Q: An arginine held between two antibody glutamates marks this site on an Hfq-related domain-containing protein from Gloeobacterales.

The target is: MSPLDLSLPSTRYLQTLIRDQVPVQLTTLTGENLNGRLRWQDGECLCLACGDGEILLWRSAVATVRPRIA

The starting antibody Fv is: VH: QVQLQQPGAELVMPGASVKLSCKASGYTFTKYIMHWVKQRPGEGLEWIGEINTKNGYTNDNQKFKGKATLTVDKSSSTAYMQLSSLTSEDSAVYYCARELSPKEDSYAMDYWGQGTSVTVSS VL: DIQMTQSPSSLSASLGGKVTITCKASQDINKYLAWYQHKPGKGPRLLIHYASRLQPGIPSRFSGSGSGRDYSFSISNLEPVDIATYYCLQTNSNNTFGAGTKLELK

The two are predicted to dock like this:
């Protein structure tokens, strides 16, 4: 398991989305588009809050994370 | 008061293209996602796609790839949808609709235009 | 793609009565479900979003509930103004409308 690498611009960008609770559209490599807000991240995973639930996504399965509009 | 103005009707020739407009007023255009929805006569509502009005990025229903192209003009607070290679299947009412504020955490469409009736001549 | 199955396709009901419309999603949509009223010649009107949140200005005789894949919408104390077609919409993954329910009064 890789530790969270704060030197990466991608990690820092995701941290701003989490901090500001930005609504995002997350697209998986399987083509699924998910609306939600990122709750937390670690070295291998993103946690997407969707309504009253959560989806754990492995970074390797994520194609894109885009702010919806902010 | 939020308003989305659409022309009432368009009569177009088969094989041509048409560019439908949706002029927004009463709110800050670039703070809300805009959607487009199709309704054929006697049928239900069908989502075409959405556009981020701030940066122009789109997310389209796969069914409408190659048929519908969404754009915005931020300076005029106007969203556009171009329909290409028109056939009788494209004869329908087309709505623009604004997405709820991001604060609502819901993504539903709250304000709608009155729709543009597109008729592809037979 | 998420499929939405809306039932029934049409209803006939009496003034002052109550009707219930259901939508079932092909997968969990996490309460990202809205209900719309649509009258001819007008744009659809948002009634409820996030399964149960009533839009401002919508009478409390309209209600919604549900979770997971199963959602319902009710109108109590029916009035003539409620004659319309009603649609559900899921917004969890892209956007899918139900097929609609046409409400008529007897």

How do they meet?

A: Every structure and binding effect here is computed, with none measured. With each chain numbered sequentially, that arginine is target Arg68, which forms salt bridges with heavy Glu50 and Glu99 and lies against heavy Tyr107. The light chain covers target Glu32 to Asn35 and Cys50 to Asp52. This design is our first baseline.

Q: Does the first trial, heavy H35W + Y107N, improve binding?

A: No, predicted binding is far worse. In the baseline, heavy His35 grazes target Arg68, while heavy Tyr107 rests against target Asn35 and Arg68. The variant cannot be placed reliably. Lost aromatic packing or crowding by tryptophan could be responsible, but the mutations are not separated.

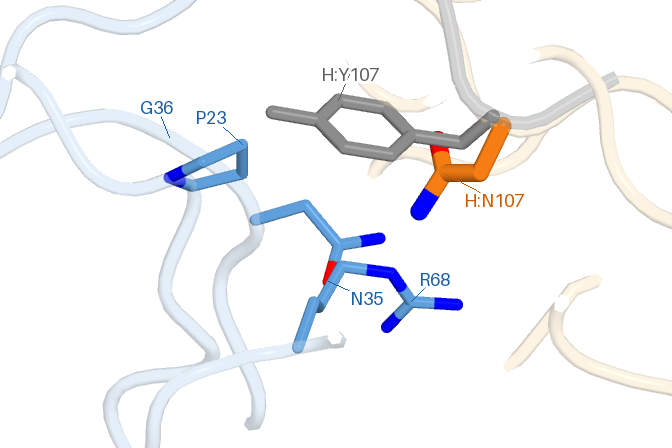
Heavy Y107N, overlaid on the earlier pose near target Asn35 and Arg68, with the old side chain gray, the new orange and target residues blue. Here and below, any dashes link polar atoms that lie close in one sampled model; the text goes by what most predictions agree on, which may be fewer bonds.

Q: Is binding stronger or weaker with heavy K54I?

A: Neither; it is predicted to be about equal. Lysine hydrogen-bonds to the backbone of target Ala70, whereas isoleucine leans on target Ile69. The nonpolar contact may offset the lost bond.

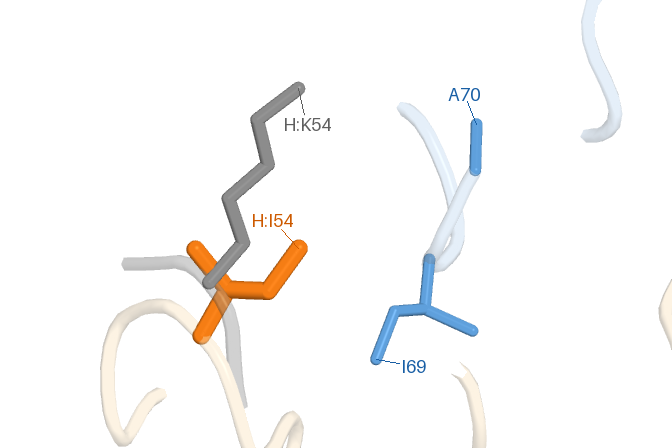
Heavy K54I beside target Ile69 and Ala70.

Q: How does light S93T rank against the baseline?

A: Below it in predicted binding. Serine and threonine both hydrogen-bond to the backbone of target Asn33, and heavy Pro102 gains contact with target Pro23. These contacts do not explain the drop.

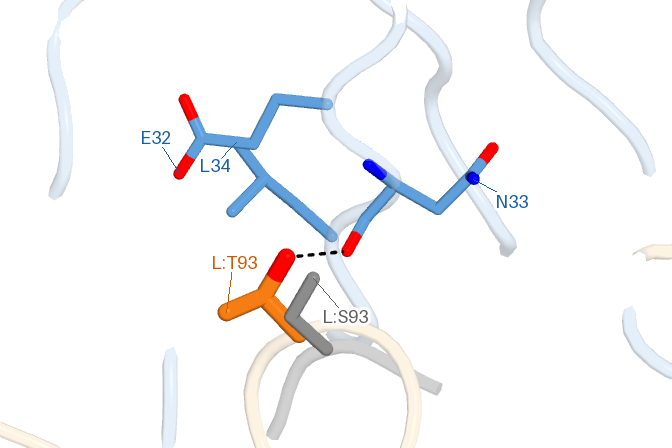
Light S93T beside target Glu32, Asn33 and Leu34.

Q: Is heavy Y57E + light S93I enhancing, neutral or detrimental?

A: Detrimental to computed affinity. Heavy Glu57 replaces tyrosine's hydrogen bond to target Arg66 with a salt bridge. Light Ile93 gives up serine's bond to the target Asn33 backbone and sits against target Glu32 and Leu34. Both replacements at light 93 branch near the backbone, which may suit this loop poorly, though either mutation could be at fault here.

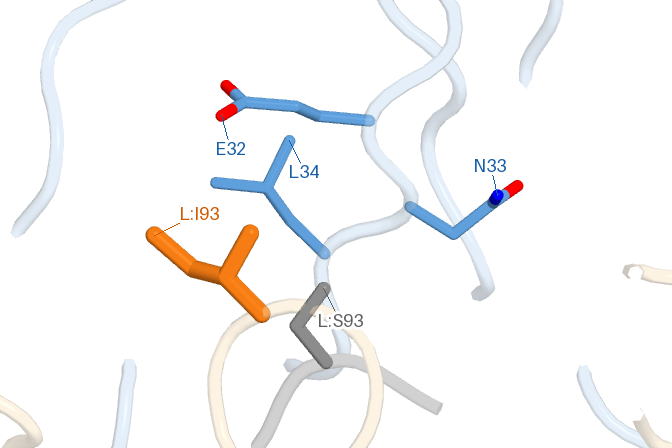
Light S93I beside target Glu32, Asn33 and Leu34.

Q: Does heavy E50D improve binding?

A: No, modelled binding worsens. Aspartate keeps the salt bridge to target Arg68 but loses the hydrogen bond to target Gln25. With the same charge and one carbon less, it probably cannot reach both.

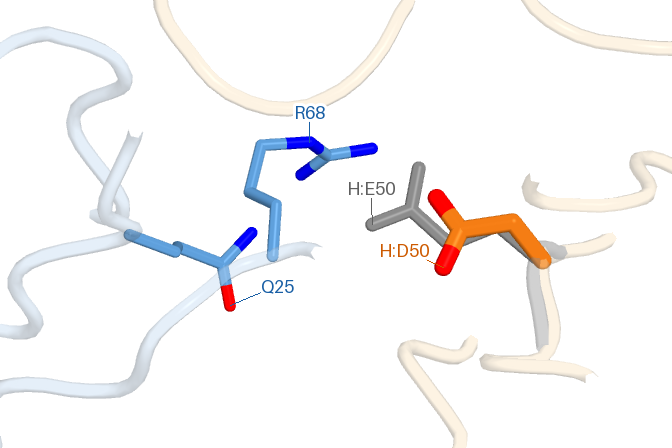
Heavy E50D with target Gln25 and Arg68.

Q: Stronger or weaker with heavy N55D?

A: Stronger, by prediction, and this becomes the baseline. Asparagine has no steady target contact, while the similarly sized aspartate forms a salt bridge with target Arg66. Charge pairing plausibly helps, though other contacts shift too. Heavy Pro102 meets target Pro23 and light Tyr50 gains a hydrogen bond to target Asp52, while the bonds from heavy Tyr57 to target Arg66 and light Asn92 to target Asn35 disappear.

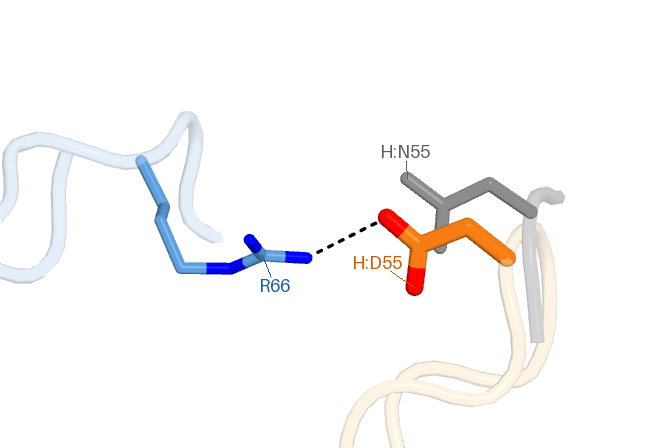
Heavy N55D with target Arg66.

Q: Where does heavy Y57H rank against this baseline?

A: Level in predicted binding, so it is not kept. Histidine lies against target Arg66 as tyrosine does and adds a hydrogen bond to it. The smaller ring appears to be an adequate substitute.

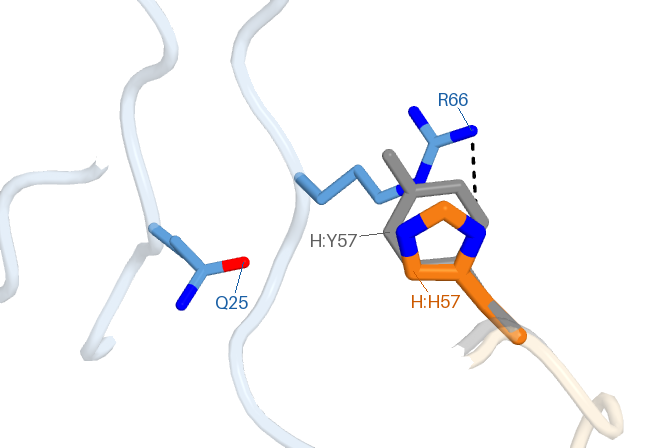
Heavy Y57H near target Gln25 and Arg66.

Q: How would you classify heavy Y57H + E104D?

A: Neutral for computed affinity. Heavy His57 again adds a hydrogen bond to target Arg66, and neither acid at heavy 104 touches the target steadily. The salt bridge from heavy Asp55 disappears without an evident net cost, which cautions against crediting that bridge alone for the earlier gain.

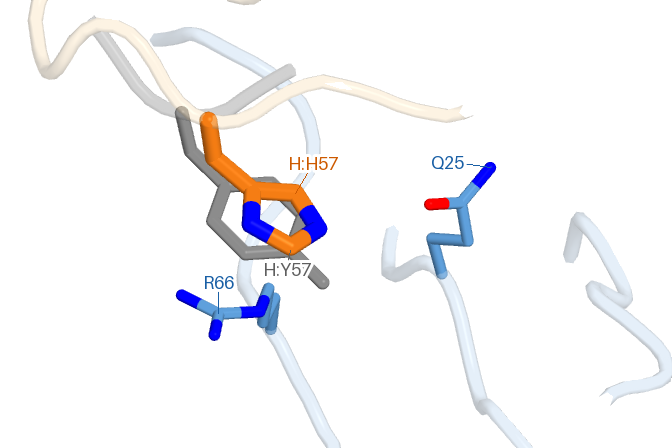
Heavy Y57H, from the paired mutations, near target Gln25 and Arg66.

Q: Does light Y50H improve binding?

A: No, it is predicted to be roughly neutral. Tyrosine covers target Gly51 and hydrogen-bonds to target Asp52, while histidine only brushes Gly51. Those tyrosine contacts may therefore contribute little.

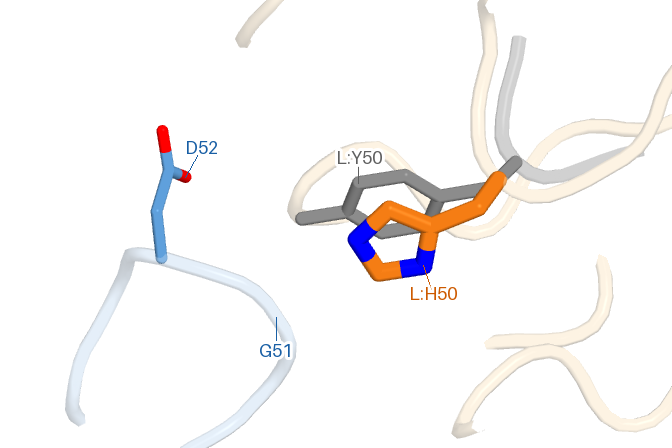
Light Y50H beside target Gly51 and Asp52.

Q: Is the heavy K54R variant stronger or weaker?

A: About equal in modelled binding. Arginine keeps the charge but only skims target Ile69 and Ala70, losing lysine's packing and backbone hydrogen bond. Together with the isoleucine trial, this suggests a tolerant position.

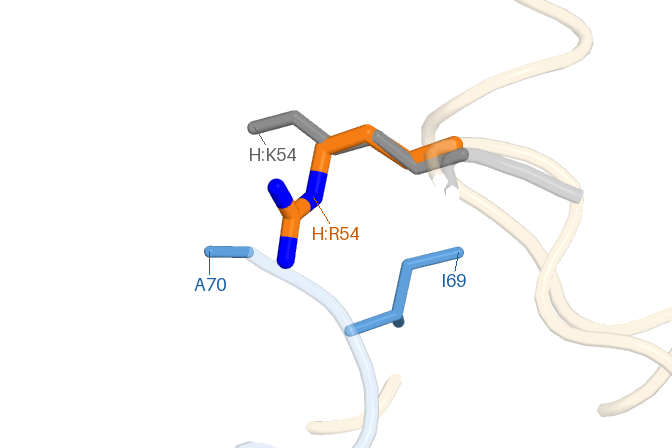
Heavy K54R beside target Ile69 and Ala70.

Q: How does heavy N52Y compare with the baseline?

A: The prediction puts them level. Asparagine bonds to the backbone of target Arg68 and touches target Ile69. The larger tyrosine hydrogen-bonds to target Gln25 and Arg68 and lies along target Arg66 and Arg68. Nearby contacts rearrange as well, so gains and losses may cancel.

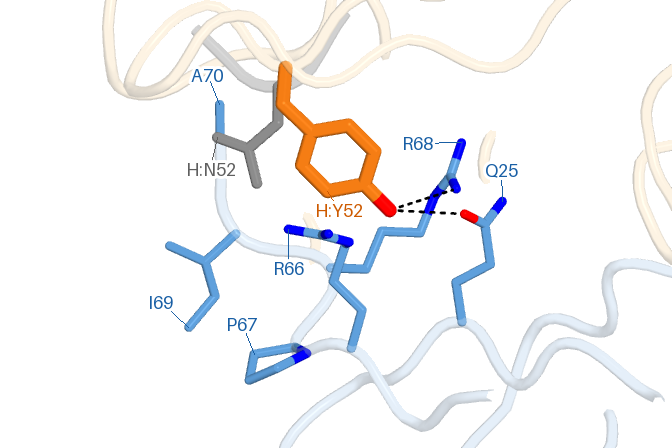
Heavy N52Y among target Gln25, Arg66, Arg68 and Ile69.

Q: Is heavy Y57Q enhancing, neutral or detrimental?

A: Detrimental to predicted affinity. Glutamine hydrogen-bonds to target Arg66, but tyrosine's packing is gone, as is the salt bridge from heavy Asp55. Since histidine holds level even without that bridge, a ring against the arginine's flat charged group seems to matter.

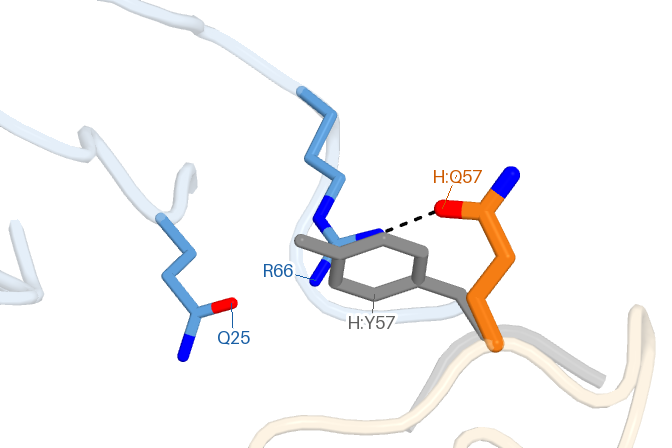
Heavy Y57Q near target Gln25 and Arg66.

Q: Does light N92L improve binding?

A: Yes, predicted binding improves, and it joins heavy N55D in the baseline. Asparagine hardly reaches target Asn33, Leu34 and Asn35. Leucine settles against target Leu34 and Cys50, and its backbone restores the hydrogen bond to the target Asn35 backbone. Light Asn30 also gains bonds to the backbone of target Cys50 and Asp52. A nonpolar side chain probably suits this hydrophobic patch better than an amide.

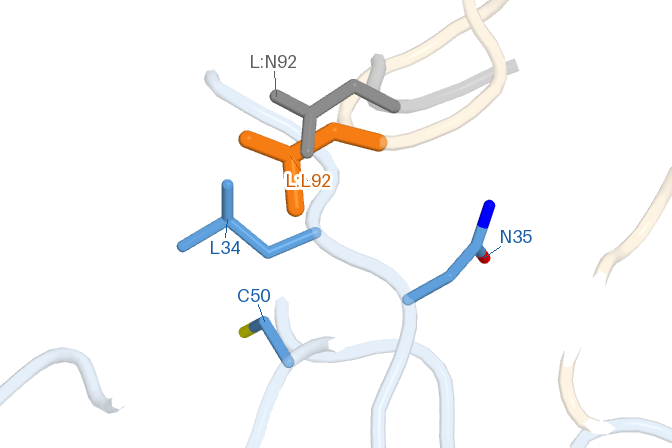
Light N92L with target Leu34, Asn35 and Cys50.

Q: Stronger or weaker with heavy P102V?

A: Neither; expected binding is about the same. Valine retains proline's contact with target Pro23 and its backbone hydrogen bond to target Arg37, but leaves target Ile69. Light Lys31 also loses its salt bridge to target Asp52. Neither lost contact appears essential, and the baseline stands.

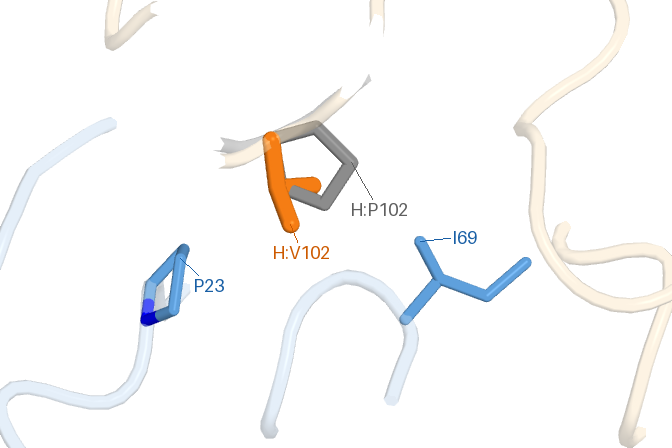
Heavy P102V near target Pro23 and Ile69.

Q: Where does heavy Y57H + light N95P rank?

A: Above the baseline in predicted binding, so both are kept. Histidine preserves the packing against target Arg66 and adds a hydrogen bond. Light 95 has no steady target contact before or after, and light Ser93 loses its bond to target Asn33. Heavy Y57H alone is neutral on an earlier baseline, so proline may help by stiffening its loop, but no trial isolates it.

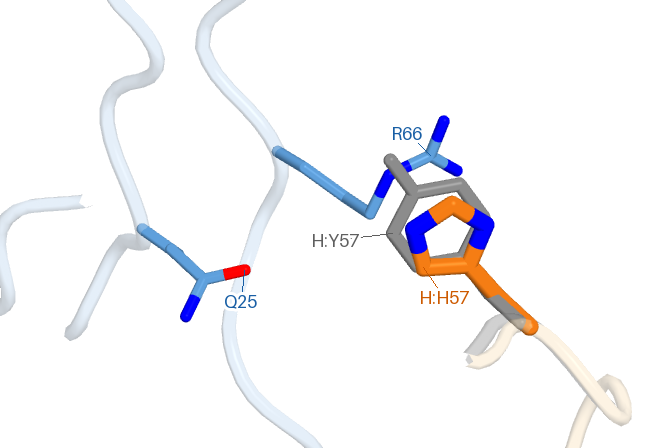
Heavy Y57H, from the variant with light N95P, near target Gln25 and Arg66.

Q: Which design is best overall?

A: The one carrying heavy N55D + Y57H and light N92L + N95P. Its predicted binding is far better than the start's, and its interface is modelled with confidence.

Its sequence is: VH: QVQLQQPGAELVMPGASVKLSCKASGYTFTKYIMHWVKQRPGEGLEWIGEINTKDGHTNDNQKFKGKATLTVDKSSSTAYMQLSSLTSEDSAVYYCARELSPKEDSYAMDYWGQGTSVTVSS VL: DIQMTQSPSSLSASLGGKVTITCKASQDINKYLAWYQHKPGKGPRLLIHYASRLQPGIPSRFSGSGSGRDYSFSISNLEPVDIATYYCLQTLSNPTFGAGTKLELK

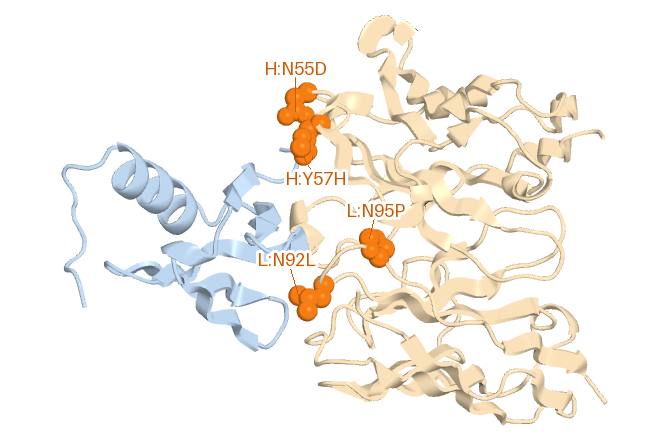
The final complex, with the target pale blue, the binder pale orange and side chains that differ from the start as orange spheres.

Q: What does this target want from a binder?

A: The predictions favor keeping target Arg68 enclosed by heavy Glu50, Glu99 and Tyr107, with heavy 50 long enough to reach target Gln25 too. Near target Arg66 they favor a ring at heavy 57 and aspartate at heavy 55, although its salt bridge is absent from the final interface. In the light chain they favor hydrophobic Leu92 against target Cys50, backbone bonds to target Asn35, and Pro95 when paired with heavy His57.

They disfavor shortening heavy Glu50, glutamine at heavy 57, probably branched residues at light 93, and above all heavy H35W + Y107N. Heavy 52, 54 and 102 and light 50 tolerate the replacements tried, with no predicted gain.